# Minibinder design against Mu-like prophage protein gp45

The target is Mu-like prophage protein gp45: MWLMNYITKNSITAPKAERGGVKSSGNTVSVDSSEEHRGIKCCVPYGFASVVPVGESAVVLPLANGEVSLGVLAKNVGLDEGEVMLSSKGGASIVLKNDGRVLINGKAV

Starting minibinder: GSSEYFDYLPGSNLDIVIELSASSKTVYLKRLSVRDTFANGSERSFSQDYSISQSGLASKKDREKFKKELKSDLEKELRKRGVKNPKVEVKFLN

All structures and changes in binding described here are computed predictions, not measurements.

## Strand 3 and the loop before it

Round 1 mutates binder phenylalanine 46 to tyrosine, and the modelled interaction gets stronger. Either ring lies against target Glu35 from strand 3, but tyrosine adds hydrogen bonds to the backbone and side chain of target Thr13. Its hydroxyl probably satisfies polar groups that phenylalanine cannot. This variant becomes the current lead.

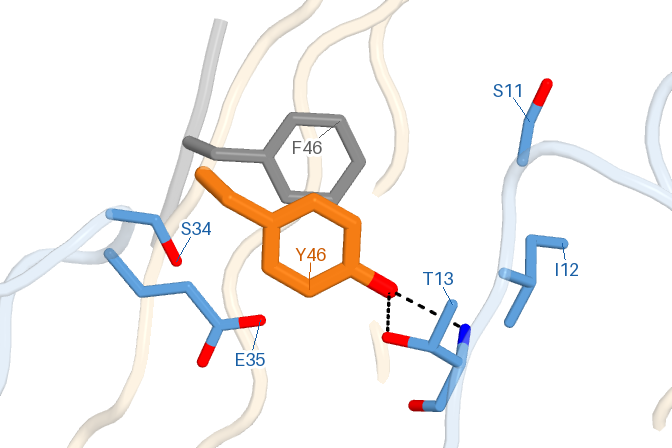
Phenylalanine 46 to tyrosine near target Thr13 and Glu35, with the old side chain gray, the new one orange and target residues blue. In every panel, a dashed line is a polar contact in that particular model; the text counts only contacts that most of the models share.

Round 2 combines asparagine 40 to aspartate with arginine 44 to lysine, and the variant is predicted to bind far more weakly. In the current lead, binder Asn40 hydrogen bonds to the backbone of target Asn65 and Glu67, while binder Arg44 forms a salt bridge with target Glu35 and hydrogen bonds to target Thr13 and Ala14. The variant cannot be placed reliably on the target, so it is unclear which contacts suffer.

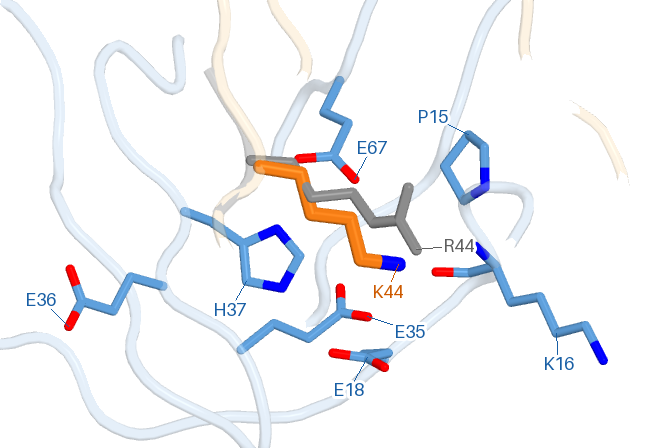
Arginine 44 to lysine, overlaid on the earlier pose near target Pro15, Glu35, His37 and Glu67.

In round 3, arginine 44 to phenylalanine makes the modelled interaction much weaker, with no dependable bound arrangement. A phenyl ring offers neither a charge for target Glu35 nor donors for the backbone of target Thr13 and Ala14, which likely explains the loss.

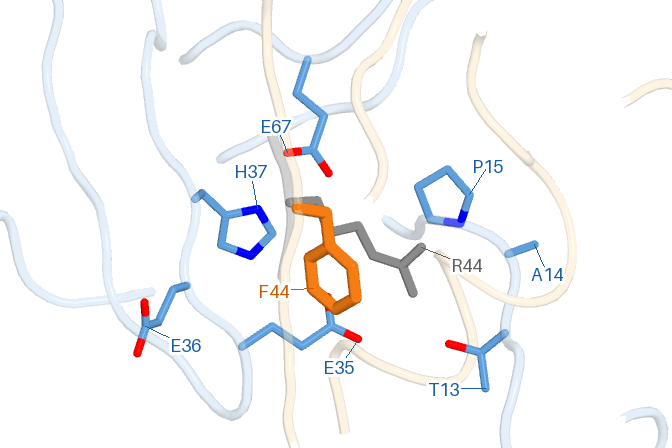
Arginine 44 to phenylalanine, overlaid on the earlier pose near target Thr13, Ala14 and Glu35.

## Around the target's N-terminal helix and the paired strands

Round 4 changes glutamine 54 to phenylalanine on strand 4, and predicted binding stays about the same. A hydrogen bond to the backbone of target Leu3 gives way to packing against target Trp2 and Leu3, apparently an even trade. The current lead keeps glutamine.

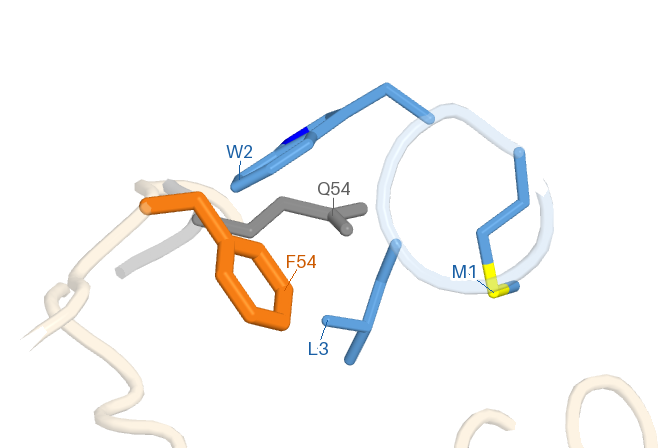
Glutamine 54 to phenylalanine beside target Met1, Trp2 and Leu3.

Round 5 pairs tyrosine 8 to methionine with serine 45 to glutamine, and the result is expected to be a weaker binder. Binder Gln45 keeps the backbone pairing with target Glu36 and adds packing and a hydrogen bond there. On helix 1, however, binder Met8 loses the contact that tyrosine makes with target Ala14 and Pro15. That loss may outweigh the gain, though neither mutation is tested alone.

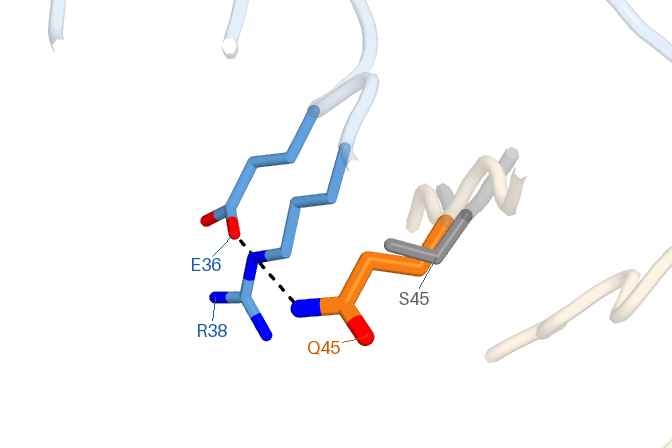
Serine 45 to glutamine beside target Glu36 and Arg38.

With arginine 81 to histidine in round 6, the modelled interaction is essentially unchanged. This helix 2 arginine only grazes target Thr8, and histidine makes no lasting contact, so little seems to be at stake. The mutation is not kept.

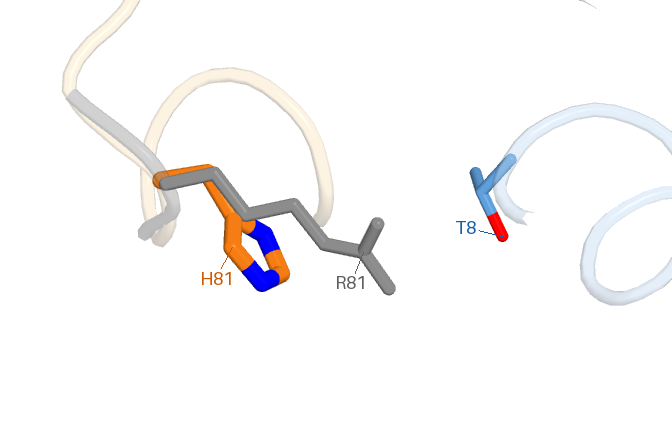
Arginine 81 to histidine near target Thr8.

Round 7 brings serine 21 to lysine, serine 51 to aspartate and isoleucine 52 to valine, and the design is predicted to bind more tightly. Binder positions 21 and 51 have no persistent contact before or after. The smaller Val52 stays against target Tyr6 but no longer reaches target Trp2. These contacts do not explain the gain, and all three mutations enter the current lead together.

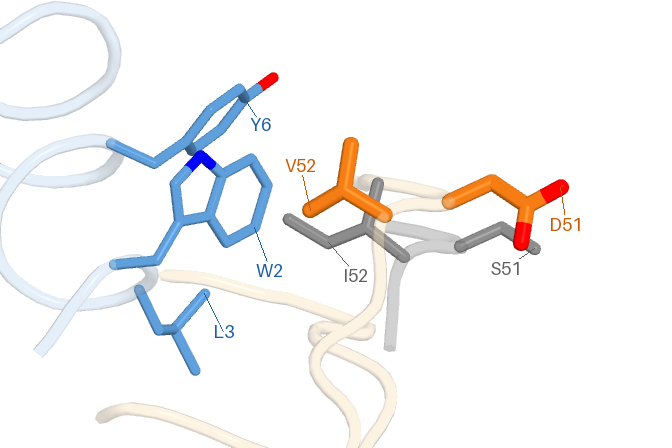
Isoleucine 52 to valine and serine 51 to aspartate, with target Trp2, Leu3 and Tyr6.

Serine 33 to threonine, in round 8, leaves predicted binding much as it is. Neither side chain engages the target from this strand 2 position, so the extra methyl group presumably has nothing to pack against. Serine stays.

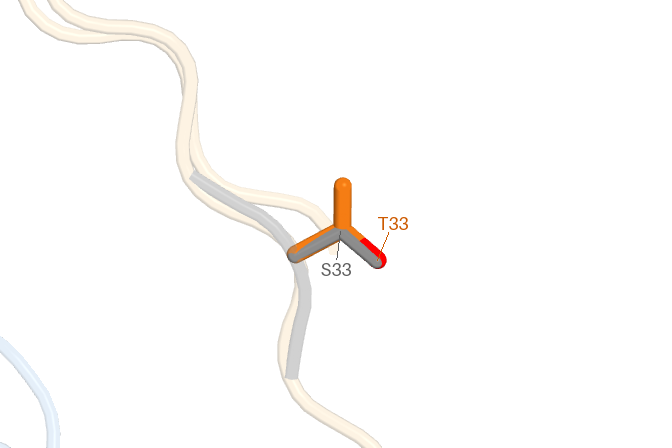
Serine 33 to threonine, with no target residue near enough to draw.

## Strand 3, its neighboring loop and the binder helices

Round 9 joins glutamate 43 to tryptophan with arginine 44 to histidine, and the modelled interaction gets far weaker. In the current lead, binder Glu43 pairs through its backbone with target Arg38, but the variant yields no trustworthy placement to compare. Histidine is shorter than arginine and mostly neutral, so lost polar contacts at position 44 are a plausible cause, as in round 3. The tryptophan may also contribute.

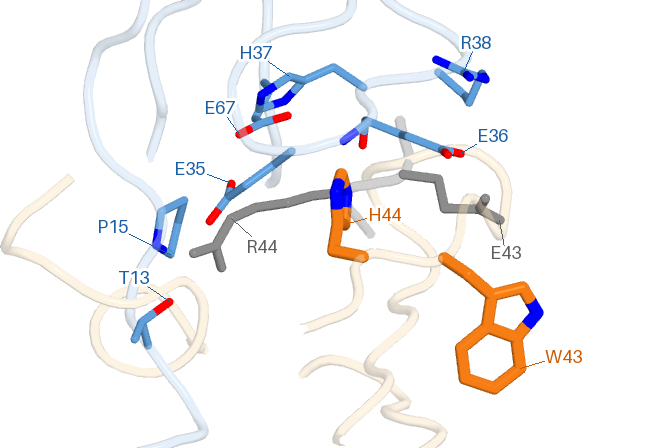
Arginine 44 to histidine and glutamate 43 to tryptophan, overlaid on the earlier pose near target Thr13, Glu35 and Arg38.

Round 10 mutates tyrosine 8 to phenylalanine, leucine 14 to glutamate and phenylalanine 66 to serine, giving what is expected to be a much weaker binder. Binder Ser66 loses the ring's packing against target Leu3. Around target Ile12, binder Phe8 makes only glancing contact, Glu14 loses leucine's light touch and Ile16 no longer packs. Removing nonpolar side chains from these hydrophobic patches probably does the damage, although the mutations cannot be separated.

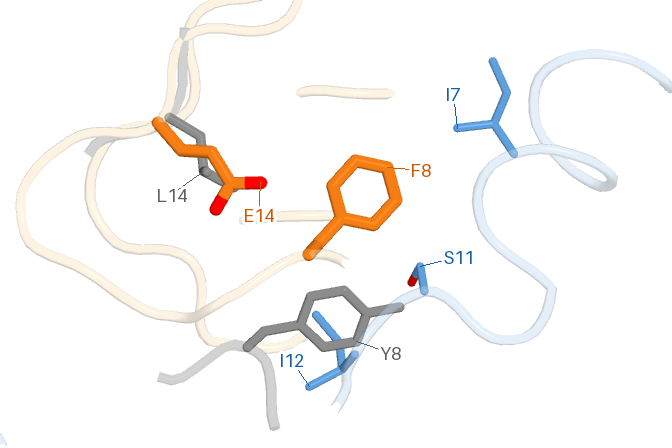
Tyrosine 8 to phenylalanine and leucine 14 to glutamate near target Ile7, Ser11 and Ile12, with the old binder overlaid on the new pose.

Round 11 applies asparagine 40 to aspartate and arginine 44 to lysine to the updated lead, and the pair is again predicted to bind far more weakly. This time the contacts can be compared. Binder Lys44 keeps the salt bridge with target Glu35 but loses the hydrogen bonds to target Thr13 and Ala14 and the packing against target Pro15. Binder Asp40 keeps its hydrogen bonds but stops packing against target Asn65. This suggests that charge alone cannot replace arginine's broad, flat set of donors, though the aspartate may share responsibility.

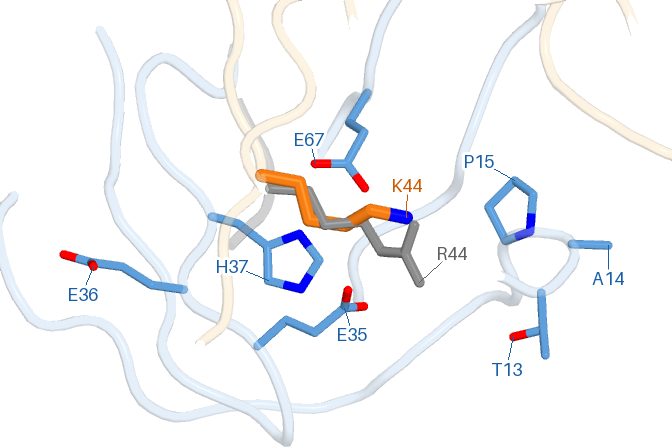
Arginine 44 to lysine among target Thr13, Ala14, Pro15 and Glu35.

In round 12, asparagine 40 to tyrosine makes the modelled interaction much weaker. Binder Tyr40 still holds target Asn65 but loses contact with target Gly66 and the hydrogen bond to the backbone of target Glu67. Next door, binder Ala39 loses its backbone bond to target Asn65. The ring seems too bulky for this close meeting of loops.

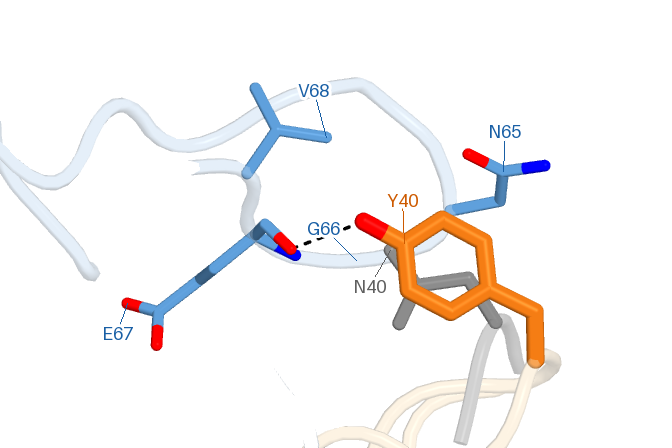
Asparagine 40 to tyrosine beside target Asn65, Gly66 and Glu67.

Round 13 tries asparagine 40 to leucine, which is predicted to bind more weakly. Leucine is closer to asparagine in size and preserves the packing against target Asn65 and Gly66, perhaps why it costs less than tyrosine. It still lacks the hydrogen bond to the backbone of target Glu67, and binder Arg44 loses bonds to target Thr13 and Ala14. Both size and polarity appear to matter, and Asn40 stays.

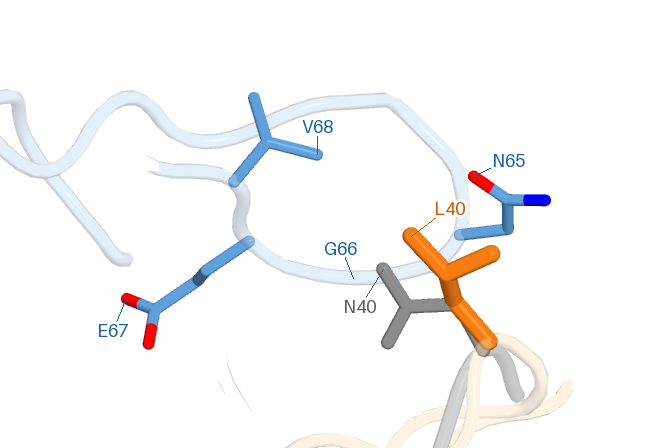
Asparagine 40 to leucine beside target Asn65, Gly66 and Glu67.

Round 14 changes glutamate 43 to tyrosine, and the modelled interaction holds about level. The backbone bond to target Arg38 survives and the ring adds packing there, while binder Ser42 and Arg44 each give up some contact. Position 43 seems to act mainly through its backbone. The current lead retains glutamate.

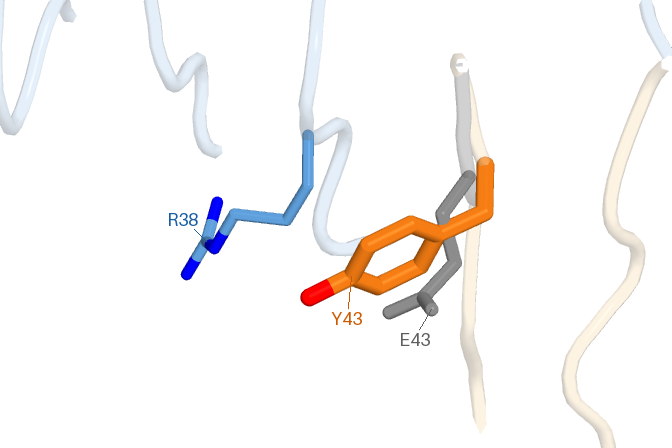
Glutamate 43 to tyrosine beside target Arg38.

## The edge of the interface and beyond

Round 15 combines phenylalanine 6 to tryptophan with aspartate 36 to glutamine, and the variant is expected to be a stronger binder. Neither old residue has a stable contact in the current lead, whereas binder Trp6 brushes target Thr8 and binder Gln36 brushes target Thr13 and Pro15. Elsewhere, binder Tyr8 gains packing against target Pro62, and binder Tyr46 gains hydrogen bonds to target Ser11 and Thr13. The benefit may therefore be indirect, and it cannot be assigned to either mutation. Both are carried forward.

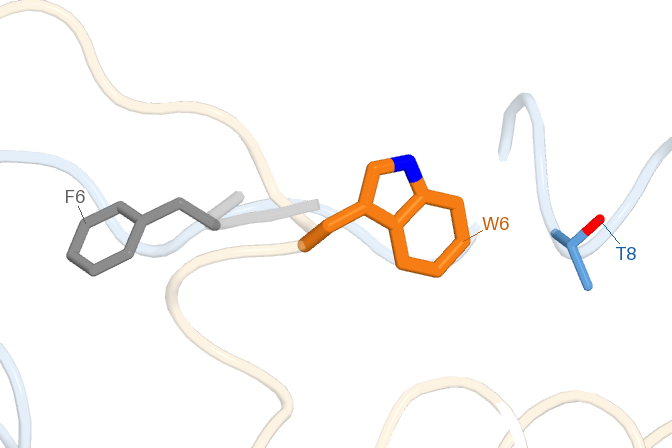
Phenylalanine 6 to tryptophan near target Thr8.

Lysine 87 to glutamate, in round 16, makes no appreciable difference to predicted binding. Neither residue engages the target from strand 5, which probably explains why reversing the charge is tolerated. Lysine remains.

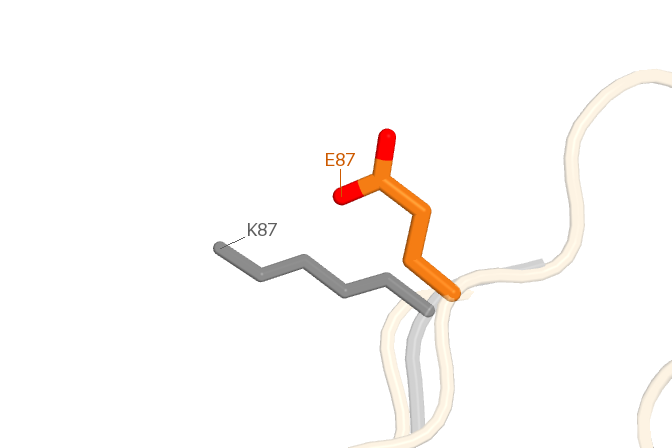
Lysine 87 to glutamate, with no target residue near enough to draw.

## The target loops around Thr13 and Asn65

Round 17 pairs asparagine 40 to aspartate with tyrosine 46 to methionine, and the modelled interaction becomes far weaker. Binder Met46 still lies against target Glu35 but loses the hydrogen bonds to target Ser11 and Thr13. Binder Asp40 keeps its packing but here loses the bond to the backbone of target Glu67. With packing retained at both sites, the missing hydrogen bonds are a likely cause, perhaps along with the new negative charge near target Glu67.

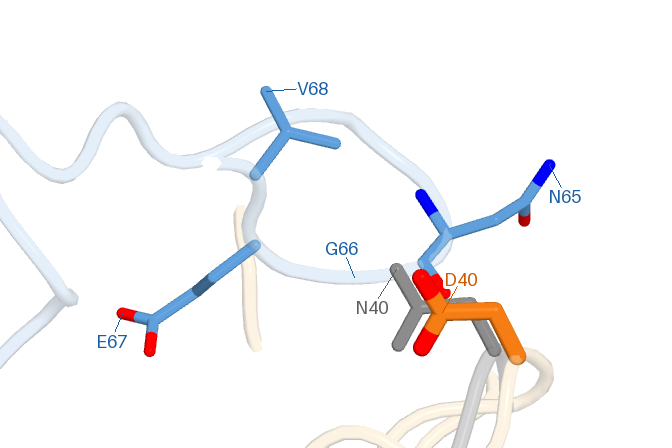
Asparagine 40 to aspartate beside target Asn65, Gly66 and Glu67.

Round 18 introduces lysine 21 to glutamate, tyrosine 46 to phenylalanine and valine 52 to glycine, and the design is predicted to bind more weakly. Binder Phe46 loses the hydrogen bonds to target Ser11 and Thr13, binder Gly52 loses the packing against target Tyr6, and binder position 21 remains out of contact. A cost for removing the hydroxyl agrees with round 1, but glycine may also loosen strand 4. None of these mutations is kept.

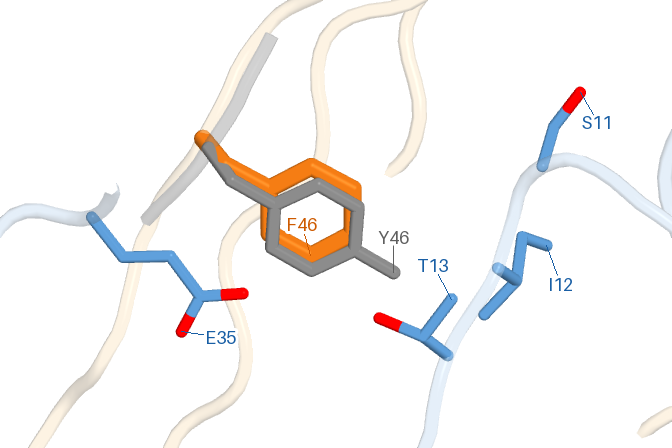
Tyrosine 46 to phenylalanine near target Ser11, Thr13 and Glu35.

## The whole interface

The best design is the lead from round 15, which is predicted to bind far more tightly than the start. It carries phenylalanine 6 to tryptophan, serine 21 to lysine, aspartate 36 to glutamine, phenylalanine 46 to tyrosine, serine 51 to aspartate and isoleucine 52 to valine.

Final sequence: GSSEYWDYLPGSNLDIVIELKASSKTVYLKRLSVRQTFANGSERSYSQDYDVSQSGLASKKDREKFKKELKSDLEKELRKRGVKNPKVEVKFLN

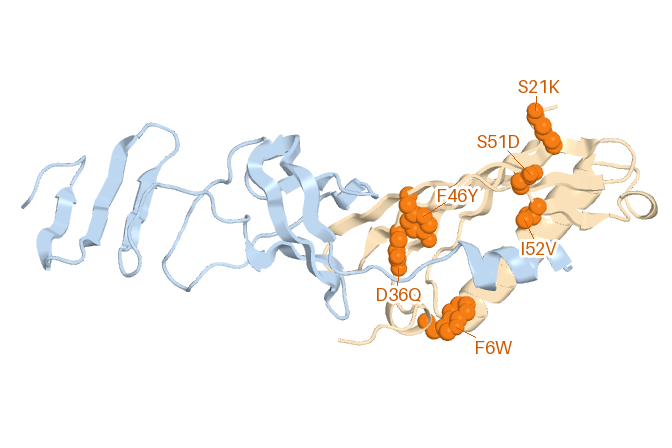
The final complex, with the target pale blue, the binder pale orange and side chains that differ from the start as orange spheres.

The predictions favor a binder strand that pairs with the backbone of target Glu36 and Arg38, supported by specific polar side chains. They favor arginine at binder position 44, linking target Glu35 to the backbone of target Thr13 and Ala14, and tyrosine at 46, hydrogen bonding to target Ser11 and Thr13. At binder position 40 they favor a compact, neutral asparagine against target Asn65 through Glu67.

They also appear to favor nonpolar cover for target Leu3, Met4, Ile7 and Ile12, supplied by binder Ile16, Ile18, Leu29, Leu32, Phe66, Leu70, Leu74 and Leu78, though none of these is mutated alone. Binder positions 33, 43, 54, 81 and 87 each tolerate the one substitution tested alone there. The changes to avoid are replacing Arg44, putting a bulky or nonpolar residue (and possibly an acidic one) at 40, removing the hydroxyl at 46, and probably placing polar residues against the target's hydrophobic patches.